# Substitutions in a nanobody designed against a DUF6950 protein

The target was a DUF6950 domain-containing protein from Novosphingobium.

Target sequence, possibly a single domain: MTLGDYLLTLNAKRREPGVHDCVTLPADWTVALGLPDPMAAWRGTYDTEEGALEIIEQAGSLESLFAAGYASIGIEERYDEPREGDVAVLRVGEQEAGSIYTGRRWVFVGERGIGFSSVDQDCIVTVWAVGDHG

Starting nanobody, numbered sequentially along the chain: EVQLVESGGGLVQAGESLRLSCAASGSSRIFKFYGWYRQPPGKQREGVAAILGDLGPGYAESVKGRFAISKANAKNTVYLQMNSLRPEDTAVYYCKVASGRDSYWGQGTQVTVSS

Backbone model:
Amino acid sequence: MTLGDYLLTLNAKRREPGVHDCVTLPADWTVALGLPDPMAAWRGTYDTEEGALEIIEQAGSLESLFAAGYASIGIEERYDEPREGDVAVLRVGEQEAGSIYTGRRWVFVGERGIGFSSVDQDCIVTVWAVGDHG
Amino acid sequence: EVQLVESGGGLVQAGESLRLSCAASGSSRIFKFYGWYRQPPGKQREGVAAILGDLGPGYAESVKGRFAISKANAKNTVYLQMNSLRPEDTAVYYCKVASGRDSYWGQGTQVTVSS
């Protein structure tokens, strides 16, 4: 199963907290590869923007939420060049977003659905080597 | 070995409907991913519609609102309902199934839409 296959299943879907958002996008990709759910502890515990923010605040940050999730399933951080299918937390301004690397651009969930962006290297907070499992 | 057989293709006029099916044989395995792809004449294969597990289906923008993907797990079969067909929908249609790193393609079925 390729990243392109996964993204086709999300095409034309709008953002919906707890179903299609910056946390579920990388988590569902991870599960699609046959790995355990990195967000199992939080899956189904929120369905609003406010609920999502509460979970992030309890973890300290979105990066901390992802770090705990991927550590719980044994996925290591990557410190060299990102690879296709890797998951990351990006920071643009003061906001963090969960994303997936395509090999050229980063996939994220905006208000109107999935989007793609090239980002400067200093926007990349942490990368997890999920792509090695694809 | 898993084999995929597409059926339901053919020649139709613009505005008409077709229903494609793709049956997986050679395994009782239920796949997480079911998808339809198409290759228009002289172009690269492109994604049309797909289902992942229990998540709702996704569609290419060009077919959204006209095509509907569905699956029957008991028959290990995926379907593509194609309504309001246009000449630009002319292509060989392929089904794909996948779970994790395993993936399988069908051999394709021709759909031709005349104006």
């Amino acid at each position: 199963m390729t990243l392109g296959d996964y993204l086709l299943t999300l095409n034309a879907k709008r953002r919906e907290p707890g179903v299609h958002d910056c946390v579920t996008l990388p988590a569902d990709w991870t599960v699609a590869l046959g790995l355990p759910d990195p967000m199992a502890a939080w899956r189904g515990t929120y369905d609003t923007e406010e609920g999502a923010l509460e979970i992030i605040e309890q973890a300290g940050s979105l990066e901390s939420l992802f770090a705990a999730g991927y550590a719980s399933i044994g996925i290591e951080e990557r410190y060299d060049e990102p690879r296709e299918g890797d998951v990351a937390v990006l920071r643009v301004g003061e906001q963090e977003a969960g994303s997936i690397y395509t090999g050229r651009r980063w996939v994220f969930v905006g208000e109107r659905g999935i989007g793609f962006s090239s980002v400067d290297q200093d926007c990349i907070v942490t990368v997890w080597a999920v792509g090695d499992h694809g | 070995e898993v084999q995929l057989v597409e059926s339901g293709g053919g020649l139709v006029q613009a505005g008409e409907s077709l229903r494609l099916s793709c049956a997986a044989s050679g395994s009782s395995r239920i796949f997480k991913f079911y998808g339809w792809y198409r290759q228009p004449p002289g172009k690269q294969r492109e994604g049309v519609a797909a289902i992942l597990g229990d998540l709702g289906p996704g569609y290419a923008e060009s077919v959204k609102g006209r095509f509907a993907i569905s699956k029957a797990n008991a028959k290990n079969t995926v379907y593509l309902q194609m309504n309001s067909l246009r000449p630009e929908d002319t292509a060989v249609y392929y089904c794909k199934v996948a779970s994790g790193r395993d993936s399988y393609w069908g051999q394709g079925t021709q759909v031709t839409v005349s104006s």

All structures and effects on binding described here were computed from models of the interface, not measured.

## A98P

Variant A98P, assessed against the target, showed a large loss in predicted affinity. In the starting design, which served as the first reference, binder A98 in CDR3 lay against M1, the target's N-terminal residue. With proline there, no reliable binding arrangement emerged. Proline removes a backbone NH and restricts the chain, so it may have distorted the stretch of CDR3 that received M1.

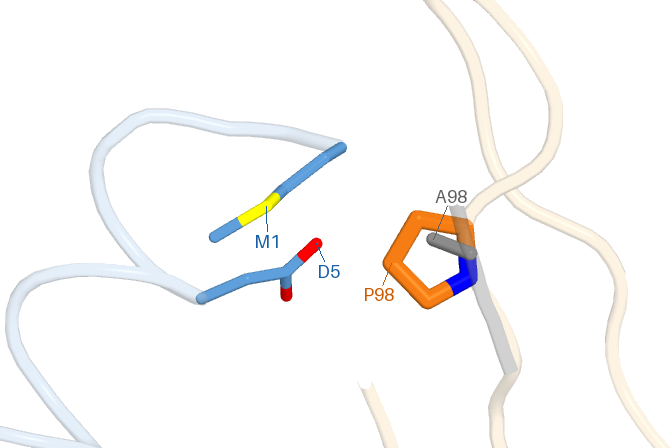
A98P laid onto the reference pose near target M1 and D5, with the old side chain gray, the new one orange and target residues blue. Here and below, any dashes link polar atoms that lie close in one sampled model; a bond that most other predictions lack is treated as absent in the text.

## A50F+L52F

When the binder underwent A50F+L52F, its complex with the target was predicted to form far less readily. Both positions belong to CDR2. In the reference, binder A50 touched target L8 and T9, while binder L52 nestled among target M1, Y6, T9 and A32. The variant could not be placed on the target with confidence. Two aromatic rings probably overfilled a closely fitted surface, although their effects could not be separated.

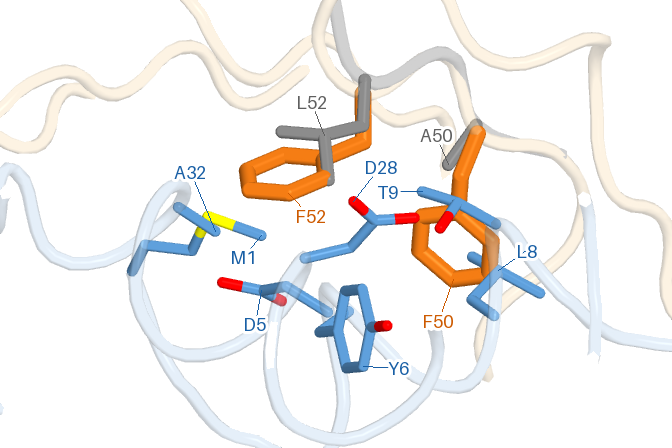
A50F+L52F laid onto the reference pose beside target M1, D5, Y6, L8, T9, D28 and A32.

## G100W+S103F

As far as predicted binding went, G100W+S103F was strongly detrimental. In CDR3 of the reference, G100 formed a backbone-to-backbone hydrogen bond with target M1, and binder S103 only grazed that residue. After the substitutions, the binding geometry was uncertain. Glycine lets a backbone approach its partner closely, and a large ring at either position could have obstructed that approach.

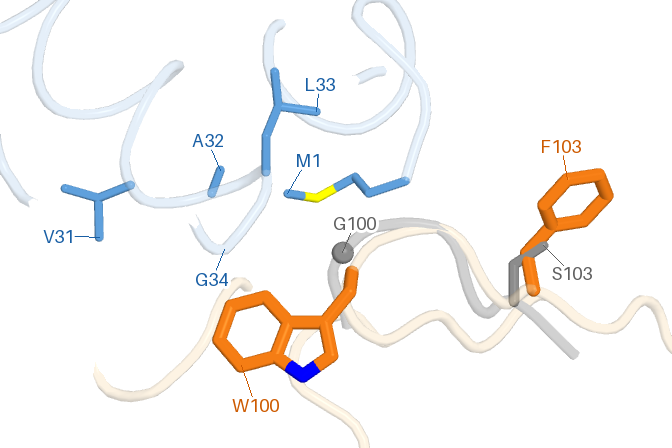
G100W+S103F with target M1, V31, A32, L33 and G34.

## L52K

Variant L52K showed a steep fall in computed affinity. The binder's leucine had contacted target M1, Y6, T9 and A32, whereas the lysine variant found no dependable pose. Because this substitution stood alone, it showed that position 52 was sensitive in its own right. The likely cause was the loss of a branched, nonpolar shape, combined with the cost of taking a charged group out of water without giving it a partner.

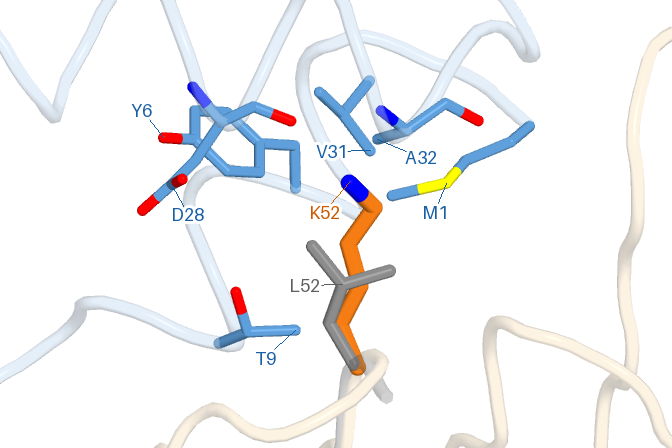
L52K laid onto the reference pose among target M1, Y6, T9, D28, V31 and A32.

## L55T+G58E

With L55T+G58E in CDR2, the complex was expected to form much less readily. The original contacts were light: binder L55 brushed target K13 and D28, and binder G58 brushed target L8, T9 and N11. The variant nevertheless had no convincing placement. Threonine offers less nonpolar surface than leucine, and glutamate added bulk and charge where there had been no side chain. Either could have mattered, but such faint contacts did not explain the size of the loss.

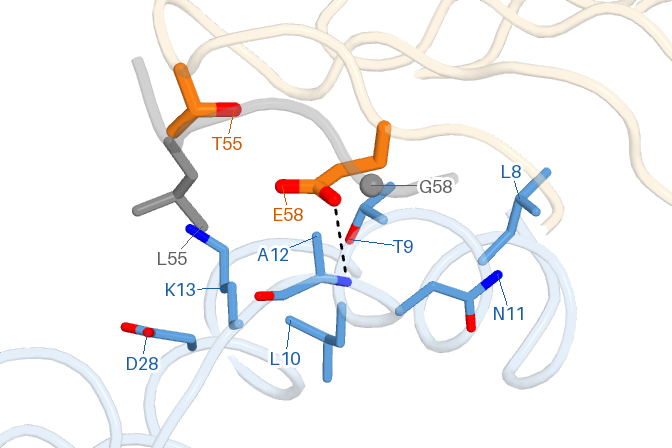
L55T+G58E with target L8 through K13 and D28.

## D54G

For modelled binding, D54G was essentially neutral. Neither aspartate nor glycine at this CDR2 position kept up any contact with the target. The side chain and its negative charge therefore seemed dispensable, but removing them brought no clear advantage. The starting design remained the reference.

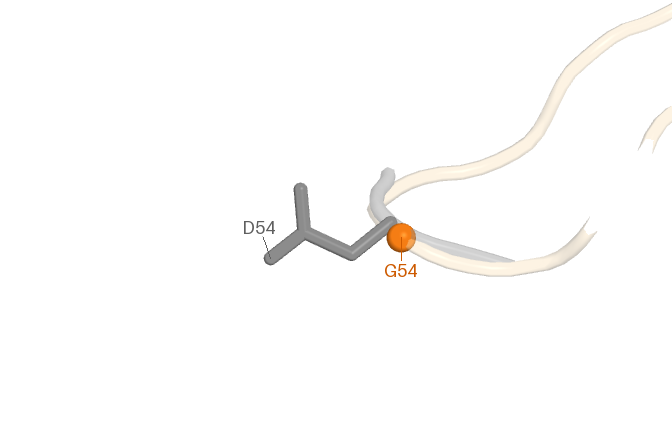
D54G, with no target residue near enough to be drawn.

## D54N+S103D

Variant D54N+S103D gave a gain in predicted affinity. Binder position 54 still stood clear of the target. In CDR3, however, the glancing contact of S103 gave way to a hydrogen bond between D103 and the backbone of target M1. A carboxylate is a good acceptor for a backbone donor, and the bond may have helped secure the target's N-terminus.

The gain came even though D103 sat near the like charge of target D5 and binder A50 lost contact with target T9. The new bond and the neutral result for D54G pointed toward S103D as the source, but it was not tested alone. Both substitutions were carried into the new reference.

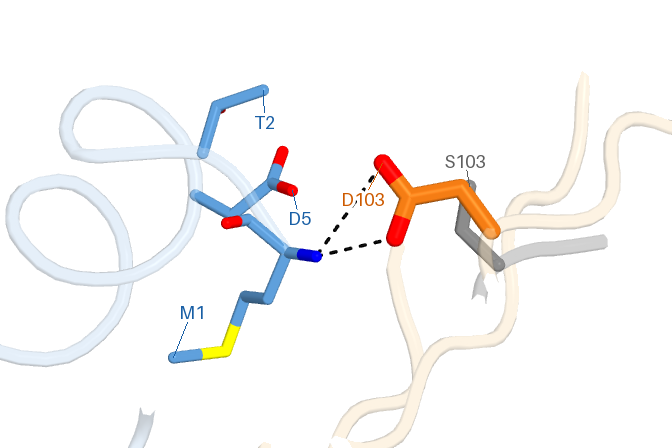
S103D beside target M1, T2 and D5.

## L52N+G56A

After L52N+G56A, the complex was predicted to form far less readily. Binder N52 still touched target M1 and T9 but lacked leucine's contacts with Y6 and A32. Binder G56 had made a backbone hydrogen bond to target K13, while A56 merely skimmed T9 and K13. Farther away, binder R101 lost its hydrogen bond to the backbone of target D132.

A shorter, polar residue presumably filled the site at position 52 poorly, in keeping with the sensitivity seen with L52K. Alanine may also have limited the backbone shapes available to CDR2. The reference was retained.

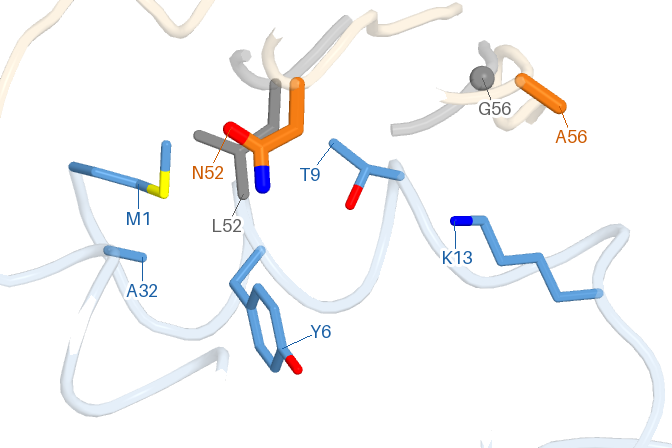
L52N+G56A with target M1, Y6, T9, K13 and A32.

## L52F+G100M

In terms of computed binding, L52F+G100M was highly detrimental. It altered both the CDR2 leucine that rested on target M1, Y6, T9 and A32 and the CDR3 glycine whose backbone bonded to M1. No trustworthy pose was obtained. Crowding around M1 was a plausible cause, since both side chains grew. Taken with the lysine and asparagine variants, the result suggested that position 52 needed leucine's shape as well as its nonpolar character, though phenylalanine was never tested there alone.

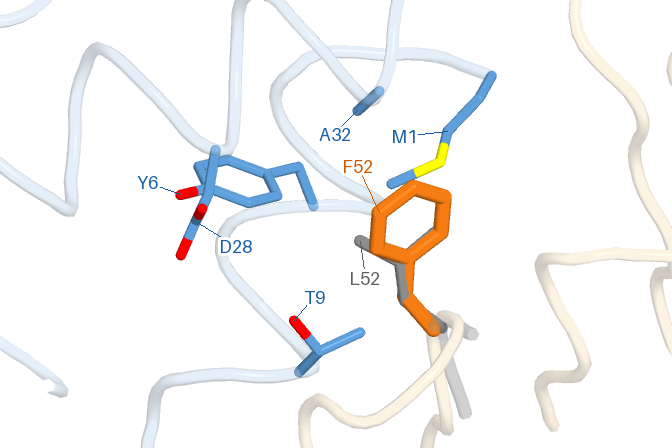
L52F among target M1, Y6, T9, D28 and A32.

## R29I+D102T

Variant R29I+D102T showed higher predicted affinity for the target. Binder position 29, in CDR1, made no lasting contact as either arginine or isoleucine. In CDR3, D102 had likewise stayed off the target, and T102 only just reached target M1.

The clearer changes occurred elsewhere. Binder A50 regained contact with target T9, and binder L55 settled against target D28. Binder R101 came to lie on target W29 while giving up its hydrogen bond to the D132 backbone. The effect was therefore probably indirect, perhaps a shift in how the loops sat, and could not be assigned to either substitution. This variant became the reference.

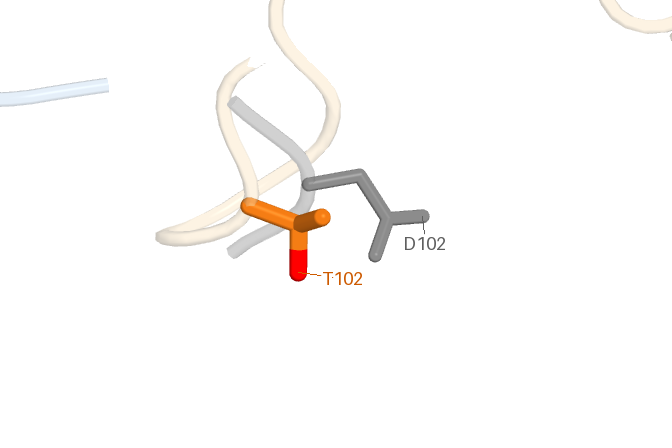
D102T, with no target residue within drawing range.

## P57G

With P57G, the complex was expected to form less readily. Binder P57, in CDR2, lightly touched target T9 and K13, and glycine kept only the touch on T9. Elsewhere in the binder, framework residue Y37 lost contact with target L8, A50 with T9, and L55 with D28, although R101 gained contact with target H133. Proline is the most constrained residue and glycine the most flexible, so the spread of these changes suggested that P57 helped hold the loop in shape.

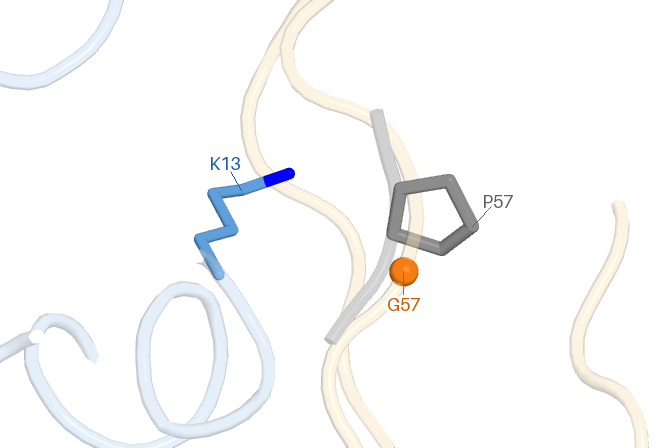
P57G near target K13.

## P57L

As far as predicted binding was concerned, P57L was severely detrimental. In place of proline's light contacts, binder L57 formed a backbone-to-backbone hydrogen bond with target T9. The backbone bond to target K13 passed from binder G56 to L55, and binder R101 gained contact with target H133. Meanwhile, binder Y37 and A50 lost their contacts with target L8 and T9, respectively.

Replacing proline frees a backbone NH, which may have let CDR2 settle into a different and less favorable arrangement. A new hydrogen bond was thus no guarantee of a better modelled interface.

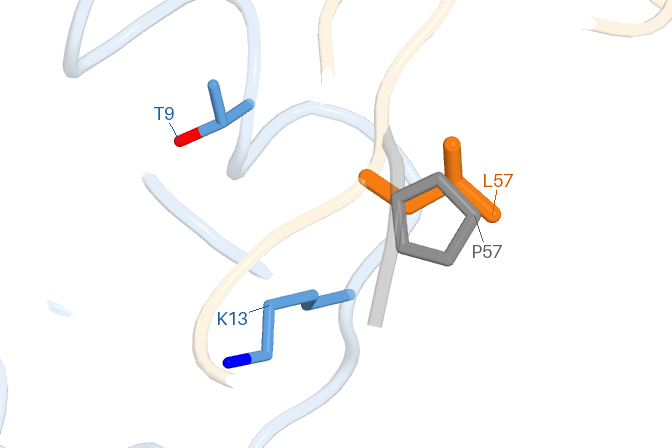
P57L beside target T9 and K13.

## P57Q+R101Q

Variant P57Q+R101Q showed a large drop in modelled affinity. Binder Q57 reproduced the pattern seen with leucine. Its backbone bonded to that of target T9, the bond to target K13 moved from binder G56 to L55, and binder Y37 and A50 lost the same contacts. This repetition with a very different side chain implicated the missing proline.

In CDR3 of the reference, R101 lay against target W29, L33 and G134, formed a salt bridge with E84, and hydrogen-bonded to the backbones of G131 and H133. Q101 kept only the bond to H133. Glutamine lacks arginine's reach and charge, which probably added to the loss, but its share was not isolated. The reference again stayed unchanged.

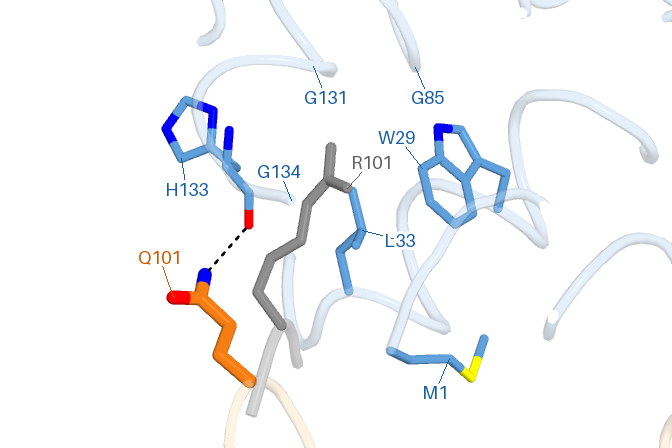
R101Q with target M1, W29, L33, G85, G131, H133 and G134.

## F33N+D103W

When the binder underwent F33N+D103W, its complex was predicted to form much less readily. Binder F33, in CDR1, had covered target M1, D5 and T9, and binder D103 had hydrogen-bonded to the M1 backbone. The variant's position on the target could not be established with confidence. Asparagine cannot supply a broad nonpolar face, while tryptophan is bulky and lacks aspartate's acceptor oxygens. Either substitution could have disrupted the site around M1.

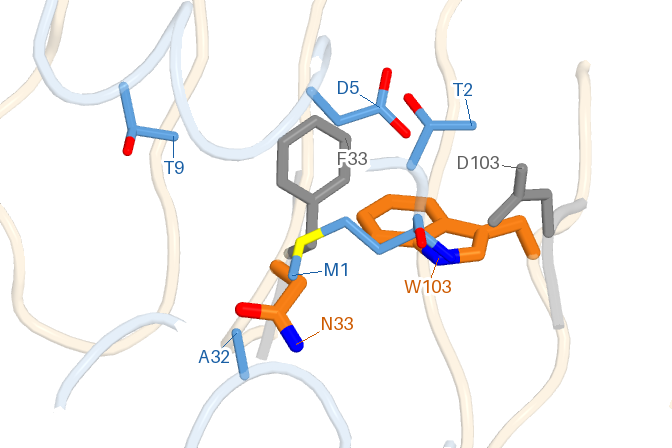
F33N+D103W laid onto the reference pose near target M1, T2, D5, T9 and A32.

## L55I

For predicted binding, L55I was beneficial. Binder L55 had rested on target D28, and I55 kept that contact while also reaching target L10. Isoleucine is as large as leucine but branches nearer the backbone, which apparently suited this surface. Threonine branches in the same place but is smaller and polar, so the earlier L55T+G58E result was compatible with a need for nonpolar bulk.

The variant also lost the contacts of binder Y37 with target L8 and binder A50 with target T9, along with the backbone bond from binder G56 to target K13. Those losses alone were therefore unlikely to explain the proline replacements. L55I was carried forward.

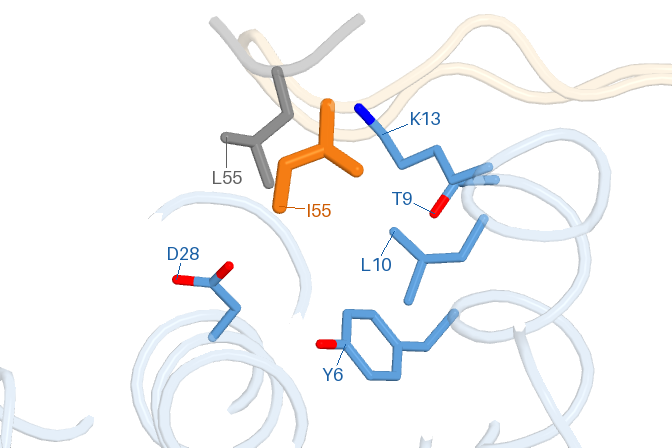
L55I with target Y6, T9, L10, K13 and D28.

## The resulting design

The best design carried R29I+D54N+L55I+D102T+S103D. Its interface was modelled with confidence, and it was predicted to bind far better than the starting nanobody.

Final sequence: EVQLVESGGGLVQAGESLRLSCAASGSSIIFKFYGWYRQPPGKQREGVAAILGNIGPGYAESVKGRFAISKANAKNTVYLQMNSLRPEDTAVYYCKVASGRTDYWGQGTQVTVSS

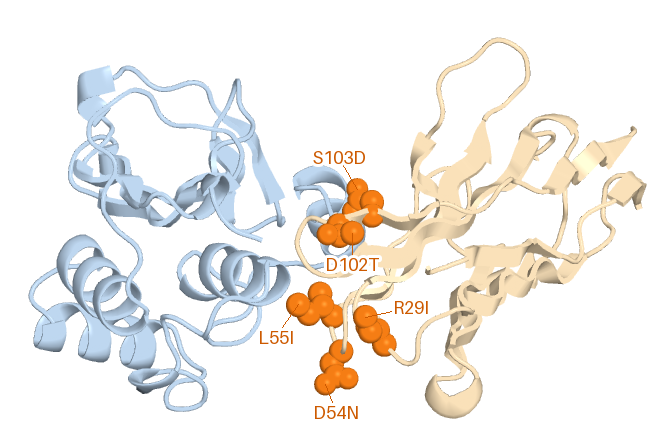
The final complex, with the target pale blue, the binder pale orange and the side chains that differ from the start shown as orange spheres.

## What the predictions favored

The modelled interface centered on the target's N-terminus and the helix that follows it. The predictions favored a branched, nonpolar leucine at binder position 52, against target M1, Y6, T9 and A32, and isoleucine at 55, against target L10 and D28. Proline at 57 was preferred, apparently for its control of the loop. Around target M1, the best design kept an aromatic F33, a small A98, a G100 that allowed backbone pairing, and a hydrogen-bond acceptor at D103.

Polar contacts completed the site. Binder R101 provided a long, positive side chain for target E84 and the backbone near the C-terminus. Binder K96 and Y37 met target D5 with a salt bridge and a hydrogen bond, and the backbone of binder Y59 bonded to target N11, although K96, Y37 and Y59 were never varied.

The clearest changes to avoid were lysine at 52, proline at 98 and replacement of P57. On the weaker evidence of paired substitutions, the predictions also disfavored bulky residues at 50, 52, 100 and 103, added side chains at 56 and 58, and smaller polar replacements at 33, 52, 55 and 101. They left the most freedom at binder positions 29, 54 and 102, which made little or no contact with the target.